# Mutating a nanobody against a polymerase nucleotidyl transferase domain

The target was a polymerase nucleotidyl transferase domain-containing protein from Candidatus Doudnabacteria.

Target sequence: MLTLEEIKKRAIPILKKNDVEFAGIFGSYARGEAGPDSDVDLIVRFGKSANEKSLLDIIHLENELTDAFGTKTDLATEDELHPMIKPQVEKDLVPIYGKR

Starting nanobody, numbered sequentially along the chain: QVQLVESGGGLVQPGGSLRLSCAASGSIFSINPRGWYRQAPGKQRELVAHIGSGDFRLYADSVKGRFTISRDNAKNTVYLQMNSLKPEDTAVYYCNEPEGGHFRGLRSNPEGYGSWGQGTQVTVSS

Folding the sequences together gives this model.
């Protein structure tokens, strides 16, 4: 199981390469409740290329992060969060890259 | 409980256009994320287009540039404008609102989850 610091270290080059302007961890890793089988839950905001991203682009980014972490990664943009859960995610959020 | 009703499907020639509508009722927020999925006979249901609560739109590669998802929050309705239709677009199209109690990633749930409409048939044939 990776630490938050190791997740940050491994994520940054991948996030830069994919035009990510901001990323944060939420869920069990952010709350310190992660176990060996826990997914890494990641929120991102893309930069100038946001409107150029396709579904496969998002899948490839998730796969690259999963490979780097050795653990399944669930990626979302802030817009994808259901309004019902968004406040709790924002409370848990641990920024790892970029400016909010 | 959210109820989703699709309309606008039909039979169209290759190269034609259709506009699908998905009216939602019972949703607390008109800005809830929505998706259009499709299922052809013998295939898994697949994401076609997704619209977030803000300006983010996401498209399957096979439809990008031809389909446009949009919303009218005052009417709690989401649209799918389908242009330059091809025979491979033939499917039942479903409107979806993801479950609001917890997050599930699009990659982890390629067939989608949450609330669904009844579906509307789109057939592209000469």
């Amino acid at each position: 199981m990776l630490t938050l610091e190791e997740i940050k270290k491994r994520a940054i080059p991948i996030l830069k390469k994919n035009d990510v302007e901001f990323a944060g961890i939420f869920g069990s890793y952010a709350r310190g409740e992660a176990g060996p089988d826990s997914d890494v839950d990641l929120i991102v905001r893309f930069g100038k290329s946001a409107n150029e991203k396709s579904l496969l682009d998002i899948i490839h980014l998730e796969n690259e992060l999963t490979d780097a972490f050795g653990t399944k990664t669930d990626l979302a943009t802030e817009d994808e969060l259901h309004p019902m859960i968004k406040p709790q995610v924002e409370k848990d959020l641990v920024p790892i890259y970029g400016k909010r | 409980q959210v109820q989703l009703v699709e309309s606008g499907g039909g039979l169209v020639q290759p190269g034609g256009s259709l506009r699908l509508s998905c009216a939602a009722s019972g949703s607390i927020f008109s800005i809830n994320p929505r998706g259009w999925y499709r299922q052809a006979p013998g295939k898994q249901r697949e994401l076609v287009a997704h619209i977030g609560s803000g300006d983010f739109r996401l498209y399957a590669d096979s439809v990008k540039g031809r389909f446009t998802i949009s919303r009218d929050n005052a009417k709690n309705t989401v649209y799918l404008q389908m242009n330059s239709l091809k025979p491979e677009d033939t499917a039942v199209y479903y409107c979806n609102e993801p479950e609001g109690g917890h997050f599930r990633g699009l990659r982890s749930n390629p067939e989608g989850y949450g609330s669904w409409g009844q579906g509307t048939q789109v057939t592209v044939s000469s």

All structures and changes in binding described here were predicted, not measured.

## The CDR loops and their neighbours

Round 1 tested p.Phe29His + p.Leu58Phe. The binder's Phe29, in CDR1, lay against target Pro83, and its Leu58, in CDR2, against target Ser54, Leu55 and Ile58. Introducing the pair decreased the predicted affinity, and the starting design was kept. No reliable complex could be modelled. Histidine may have been too polar for the proline contact, or phenylalanine too bulky for the leucine's place.

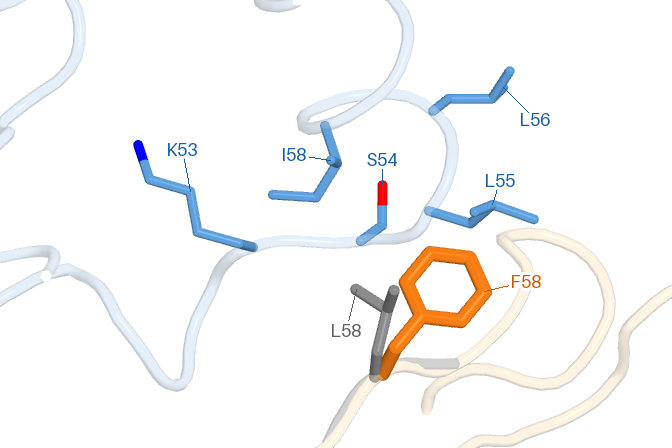
The p.Leu58Phe variant laid onto the earlier pose near target Ser54, Leu55 and Ile58, with the old side chain gray, the new one orange and target residues blue. Throughout, dashed lines are the polar contacts of just the one model drawn; the discussion ignores those that don't recur across predictions.

Round 2 tested p.His102Thr in CDR3, where the histidine only grazed target Ile85. With this mutation installed, the nanobody was predicted to be a far superior binder, and it became the best design so far. Thr102 rested against Asp74 in a target strand, while the binder's Phe103 left target Phe26 and Leu81 and gained Ile58. The smaller residue probably let the loop settle more closely along the strand.

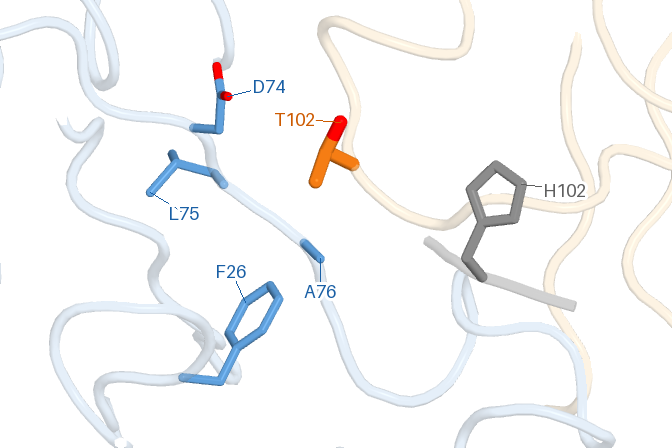
The p.His102Thr site, with the old binder laid onto the new pose near target Asp74, Leu75 and Ala76.

Round 3 tested p.Asp55Tyr + p.Tyr59Leu in CDR2. Both old residues formed hydrogen bonds through their backbones, Asp55 to target Asn51 and Asp79, and Tyr59 to target Leu55. Predicted binding dropped, and the pair was discarded. Leu59 added a backbone bond to target Lys53, but Tyr55 lost the bond to Asn51, and the binder's Leu58 lost target Ile58. Together with lost CDR1 contacts, these changes may have outweighed the new bond.

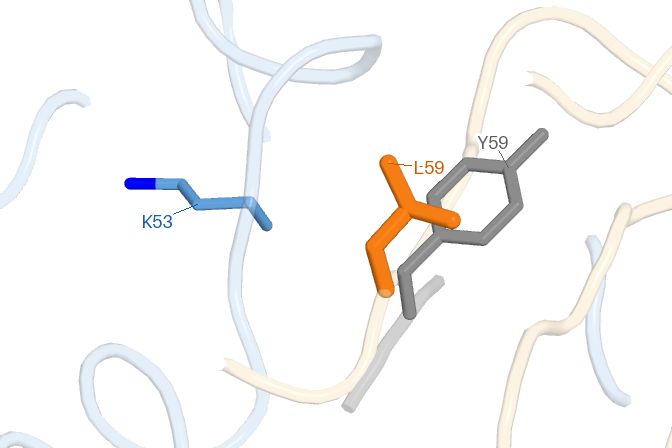
The p.Tyr59Leu site beside target Lys53.

## CDR3 and the acidic patch

Round 4 tested p.His50Ser + p.Arg104Glu. His50, in CDR2, leaned on target Glu80. Arg104, in CDR3, formed salt bridges with target Glu62 and Asp74 and a hydrogen bond to the backbone of target Thr73, despite the like charge of target Lys72 nearby. With the pair introduced, the predicted affinity fell sharply, and neither mutation was kept. The variant had no dependable pose. Glutamate facing acidic residues would be expected to repel them, although removing His50 may also have contributed.

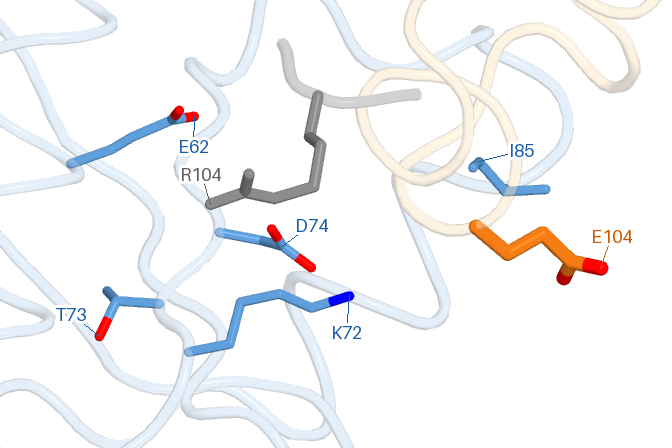
The p.Arg104Glu variant laid onto the earlier pose near target Glu62, Lys72, Thr73 and Asp74.

Round 5 tested p.Arg104Lys alone, replacing the same bridging arginine with another positive residue. The computed outcome, relative to the best design so far, was a loss, so arginine stayed. Lys104 still touched target Asp74, but it paired with target Asp39 and gave up the arginine's salt bridges and its bond to Thr73. Charge alone seemed insufficient: arginine's broad guanidinium group can engage several partners more readily than lysine's amino group.

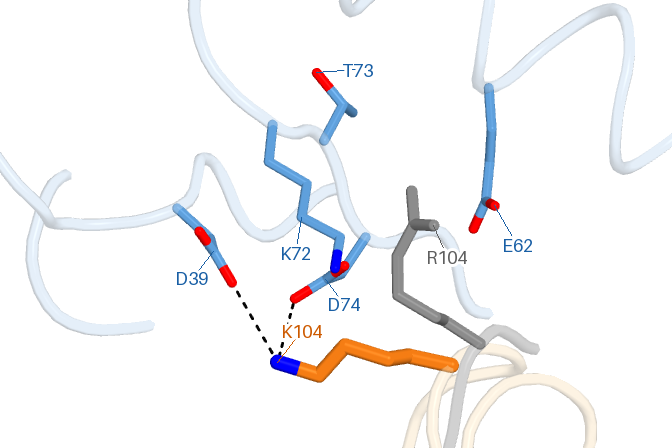
The p.Arg104Lys site among target Asp39, Glu62, Thr73 and Asp74.

## CDR2 and CDR1 contacts

Round 6 tested p.Phe56Asp + p.Gly100Phe. Phe56, in CDR2, lay against target Phe46 and Asp79 and bonded to Asp79 through its backbone. Gly100, in CDR3, hardly reached target Glu80. The variant showed greatly reduced predicted binding and was dropped. No convincing complex emerged. Asp56 would have replaced an aromatic contact with a negative charge near the target's Asp79, while Phe100 may have crowded the loop.

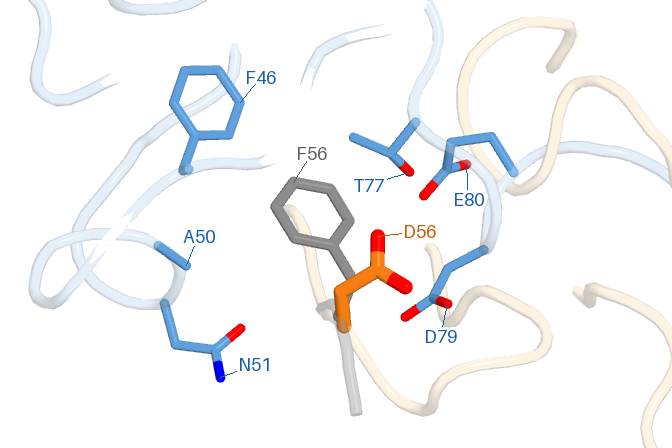
The p.Phe56Asp variant laid onto the earlier pose near target Phe46, Asp79 and Glu80.

Round 7 tested p.Ser53Asp + p.Leu58Lys in CDR2. Ser53 shared a backbone hydrogen bond with target Asp79, and Leu58 covered target Ser54, Leu55 and Ile58. Introducing these mutations greatly decreased the predicted affinity, and both were set aside. The pose was too uncertain to assign contacts. Either could have been costly, since one put an acid beside an acid and the other a charge against hydrophobic side chains.

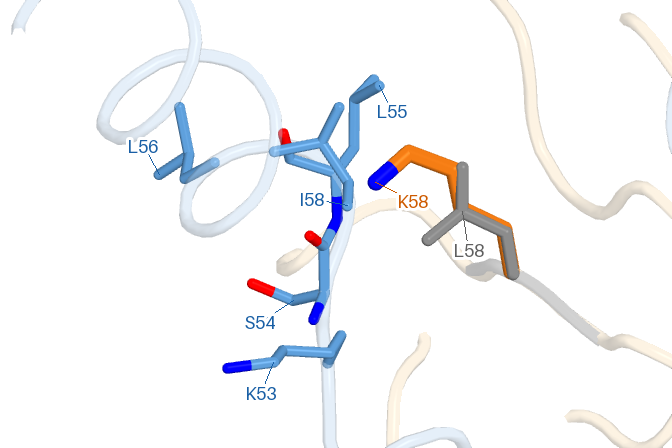
The p.Leu58Lys variant laid onto the earlier pose near target Ser54, Leu55 and Ile58.

Round 8 tested p.Ile31Asp + p.Asn32Tyr in CDR1. Ile31 had no persistent contact, and Asn32 touched target Pro83. With both installed, the nanobody was predicted to be a superior binder, and it became the best design so far. Tyr32 lay against target His82 as well as Pro83, while Asp31 made no lasting contact. The binder's Ser53 and Gly54 also formed new hydrogen bonds to target Asp79. An aromatic ring plausibly suited the histidine and proline rings, but its effect was not isolated.

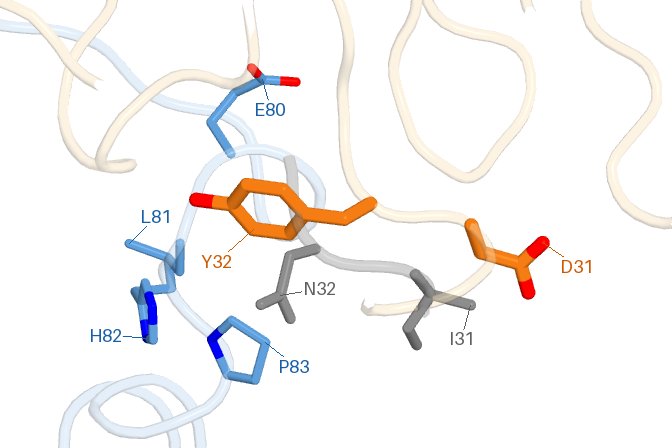
The p.Ile31Asp + p.Asn32Tyr sites near target His82 and Pro83.

Round 9 tested p.Phe29Trp + p.Phe56Tyr. Phe29 touched target Pro83, and Phe56 now rested on target Phe46, Lys53 and Thr77. Predicted binding dropped steeply, and both phenylalanines were retained. Trp29 additionally reached target Met84, but Tyr56 lost Phe46 and Lys53 while gaining Asp79, and the binder's His50 lost a hydrogen bond to target Glu80. The added hydroxyl may have fitted poorly beside Phe46, though the larger tryptophan could also have disturbed the fit.

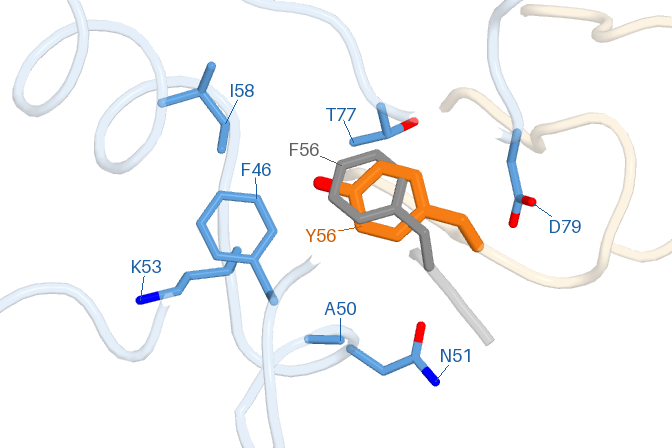
The p.Phe56Tyr site near target Phe46, Lys53, Thr77 and Asp79.

## Along the CDR3 loop

Round 10 tested p.Glu99Met + p.Arg104Ser. Glu99 only brushed target His82, whereas Arg104 bridged target Glu62 and Asp74. With the pair introduced, the modelled affinity fell markedly, and the pair was rejected. Met99 made contact with His82 and Ser104 hydrogen-bonded to Asp74, but the salt bridges were gone. Their loss was a likely cause, consistent with the lysine variant.

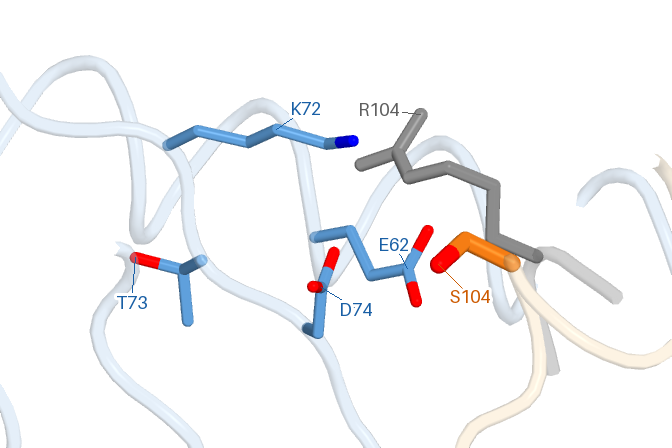
The p.Arg104Ser site near target Glu62, Lys72, Thr73 and Asp74.

Round 11 tested p.Pro110Asp, at a CDR3 position with no stable target contact. The predicted outcome was a large loss, so proline stayed. Asp110 made no stable contact either, and the small shifts in CDR2 did not explain the result. Proline restricts the backbone and may have helped hold the loop in shape.

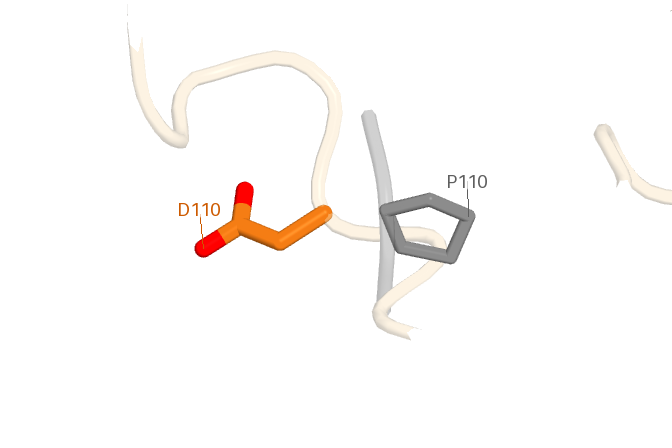
The p.Pro110Asp site, with the old binder laid onto the new pose and no target residue close enough to be drawn.

Round 12 tested p.Gly101Tyr + p.Thr102Ile. Gly101 shared a backbone hydrogen bond with target Glu80, and Thr102 lay on target Asp74 and Leu75. The variant showed much weaker predicted binding and was not carried forward. Tyr101 reached target Phe26, Asp74, Ala76, Leu81 and Ile85 and hydrogen-bonded to Asp41, while Ile102 moved to Glu80. The larger residues apparently rearranged the loop, and their many new contacts did not compensate.

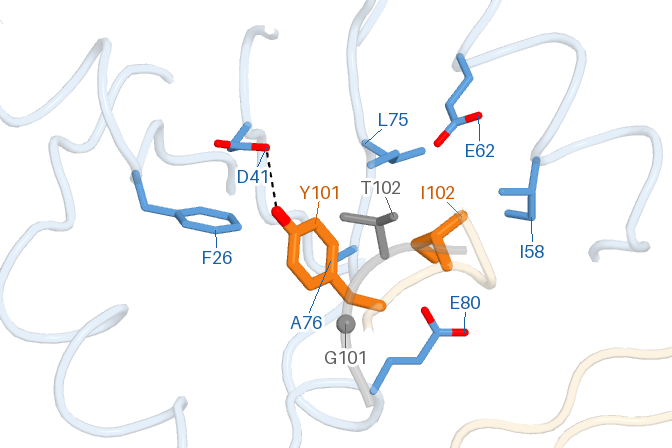
The p.Gly101Tyr + p.Thr102Ile sites near target Phe26, Asp41, Leu75, Ala76 and Glu80.

## Around the target helices

Round 13 tested p.Pro33Ile + p.Glu99Asp. Pro33, in CDR1, touched target Glu80, and Glu99, in CDR3, lay just within reach of target His82. Introducing the pair strongly decreased the computed affinity, and it was discarded. Both new residues had the same partners as before, so the contacts offered little explanation. Losing proline's rigidity was one possibility.

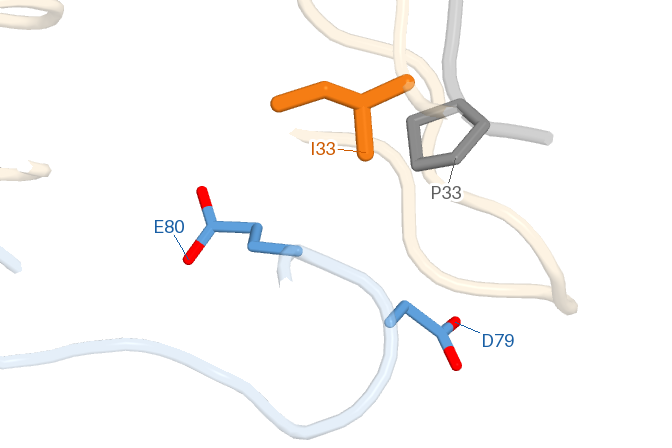
The p.Pro33Ile site beside target Asp79 and Glu80.

Round 14 tested p.Gly54Leu in CDR2, where the glycine backbone hydrogen-bonded to target Asp79. With leucine installed, the nanobody was predicted to be a far inferior binder, so glycine was kept. Leu54 preserved the bond and pressed its side chain against Asp79. It may have shielded the carboxylate from water or strained a turn better suited to glycine.

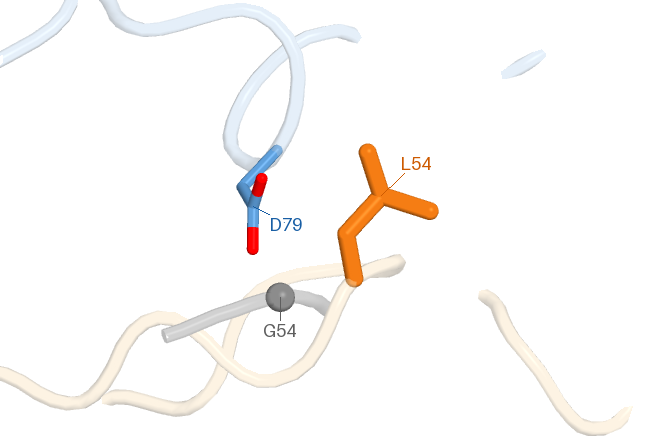
The p.Gly54Leu site beside target Asp79.

Round 15 tested p.Phe29Leu + p.Leu58Trp. Phe29 rested on target Pro83, and Leu58 on target Lys53, Ser54 and Leu55. Predicted binding dropped heavily, and neither mutation was retained. No trustworthy pose was obtained. Tryptophan may have been too large, as suspected for phenylalanine in round 1, but both rounds also removed Phe29, so the cause remained unresolved.

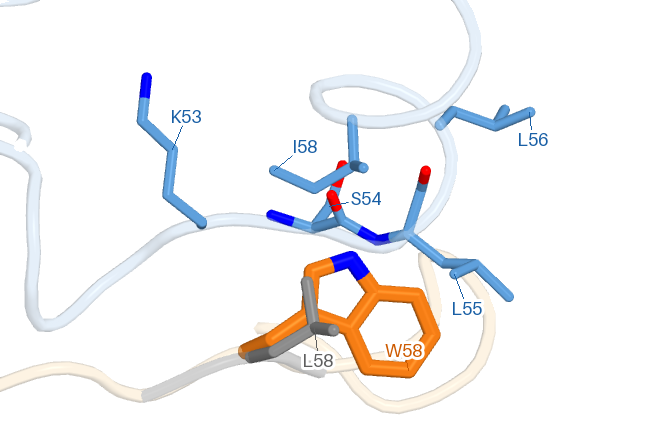
The p.Leu58Trp variant laid onto the earlier pose near target Lys53, Ser54 and Leu55.

Round 16 tested p.Asp55Gln + p.Arg107Tyr. Asp55, in CDR2, skimmed target Ala50, Asn51 and Asp79. Arg107, in CDR3, touched target Ile59 and formed a salt bridge with target Glu62. With the pair introduced, the predicted affinity rose, and both mutations were kept. Gln55 bonded to Asp79 through its backbone, and Tyr107 lay along target Leu55, Ile59 and Glu62, hydrogen-bonding to the glutamate. Tyrosine probably suited this partly hydrophobic helix face. Removing an acid near Asp79 may also have helped, although it had not been enough in round 3.

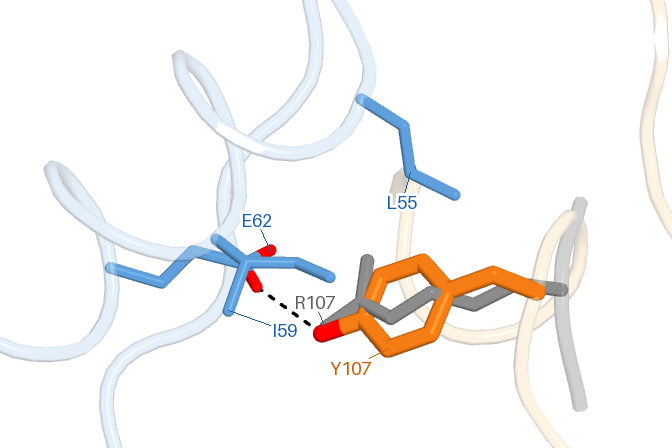
The p.Arg107Tyr site against target Leu55, Ile59 and Glu62.

## The interface as a whole

The best design overall carried p.Ile31Asp + p.Asn32Tyr + p.Asp55Gln + p.His102Thr + p.Arg107Tyr. It was predicted to bind far better than the starting nanobody, with a confidently modelled interface.

Final sequence: QVQLVESGGGLVQPGGSLRLSCAASGSIFSDYPRGWYRQAPGKQRELVAHIGSGQFRLYADSVKGRFTISRDNAKNTVYLQMNSLKPEDTAVYYCNEPEGGTFRGLYSNPEGYGSWGQGTQVTVSS

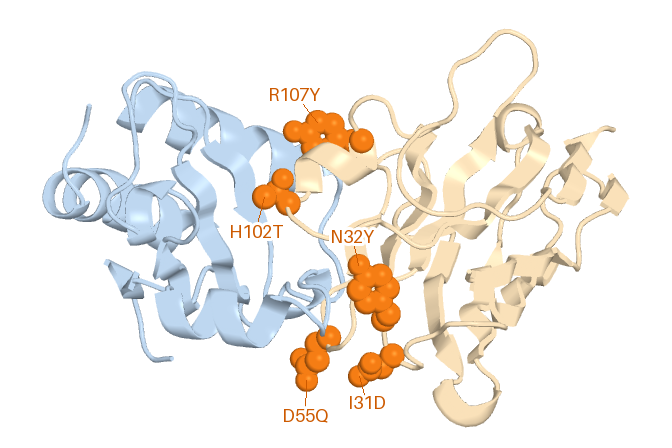
The whole final complex, with the target pale blue, the binder pale orange and side chains that differ from the start shown as orange spheres.

In CDR3, the predictions favored a small threonine at binder position 102 against target Asp74 and Leu75, and arginine at 104 to bridge target Glu62 and Asp74. Single mutations supported both choices. The favored loop also had Gly101 bonded to target Glu80, Phe103 on target Ile58 and the Leu75 strand, Tyr107 on the neighbouring helix, and Pro110 away from the contact surface.

In CDR2, they favored backbone hydrogen bonds from binder positions 53 to 56 to target Asp79, with glycine at 54, and from positions 57 and 59 to the target segment between Ala50 and Leu55. Binder Phe56 against target Phe46, and binder Leu58 against target Leu55, supplied hydrophobic contact. In CDR1, aromatic rings at 29 and 32 covered target His82 and Pro83. Apart from Gly54, these preferences rested on paired mutations or modelled contacts and were less certain.

The predictions argued against replacing binder Arg104, even with lysine, and against bulk in place of the binder's glycines or removal of its prolines at 33 and 110. Variants that put acids near the target's Glu62, Asp74 or Asp79, or a charged or larger residue at binder position 58, also fared poorly, always alongside a second mutation.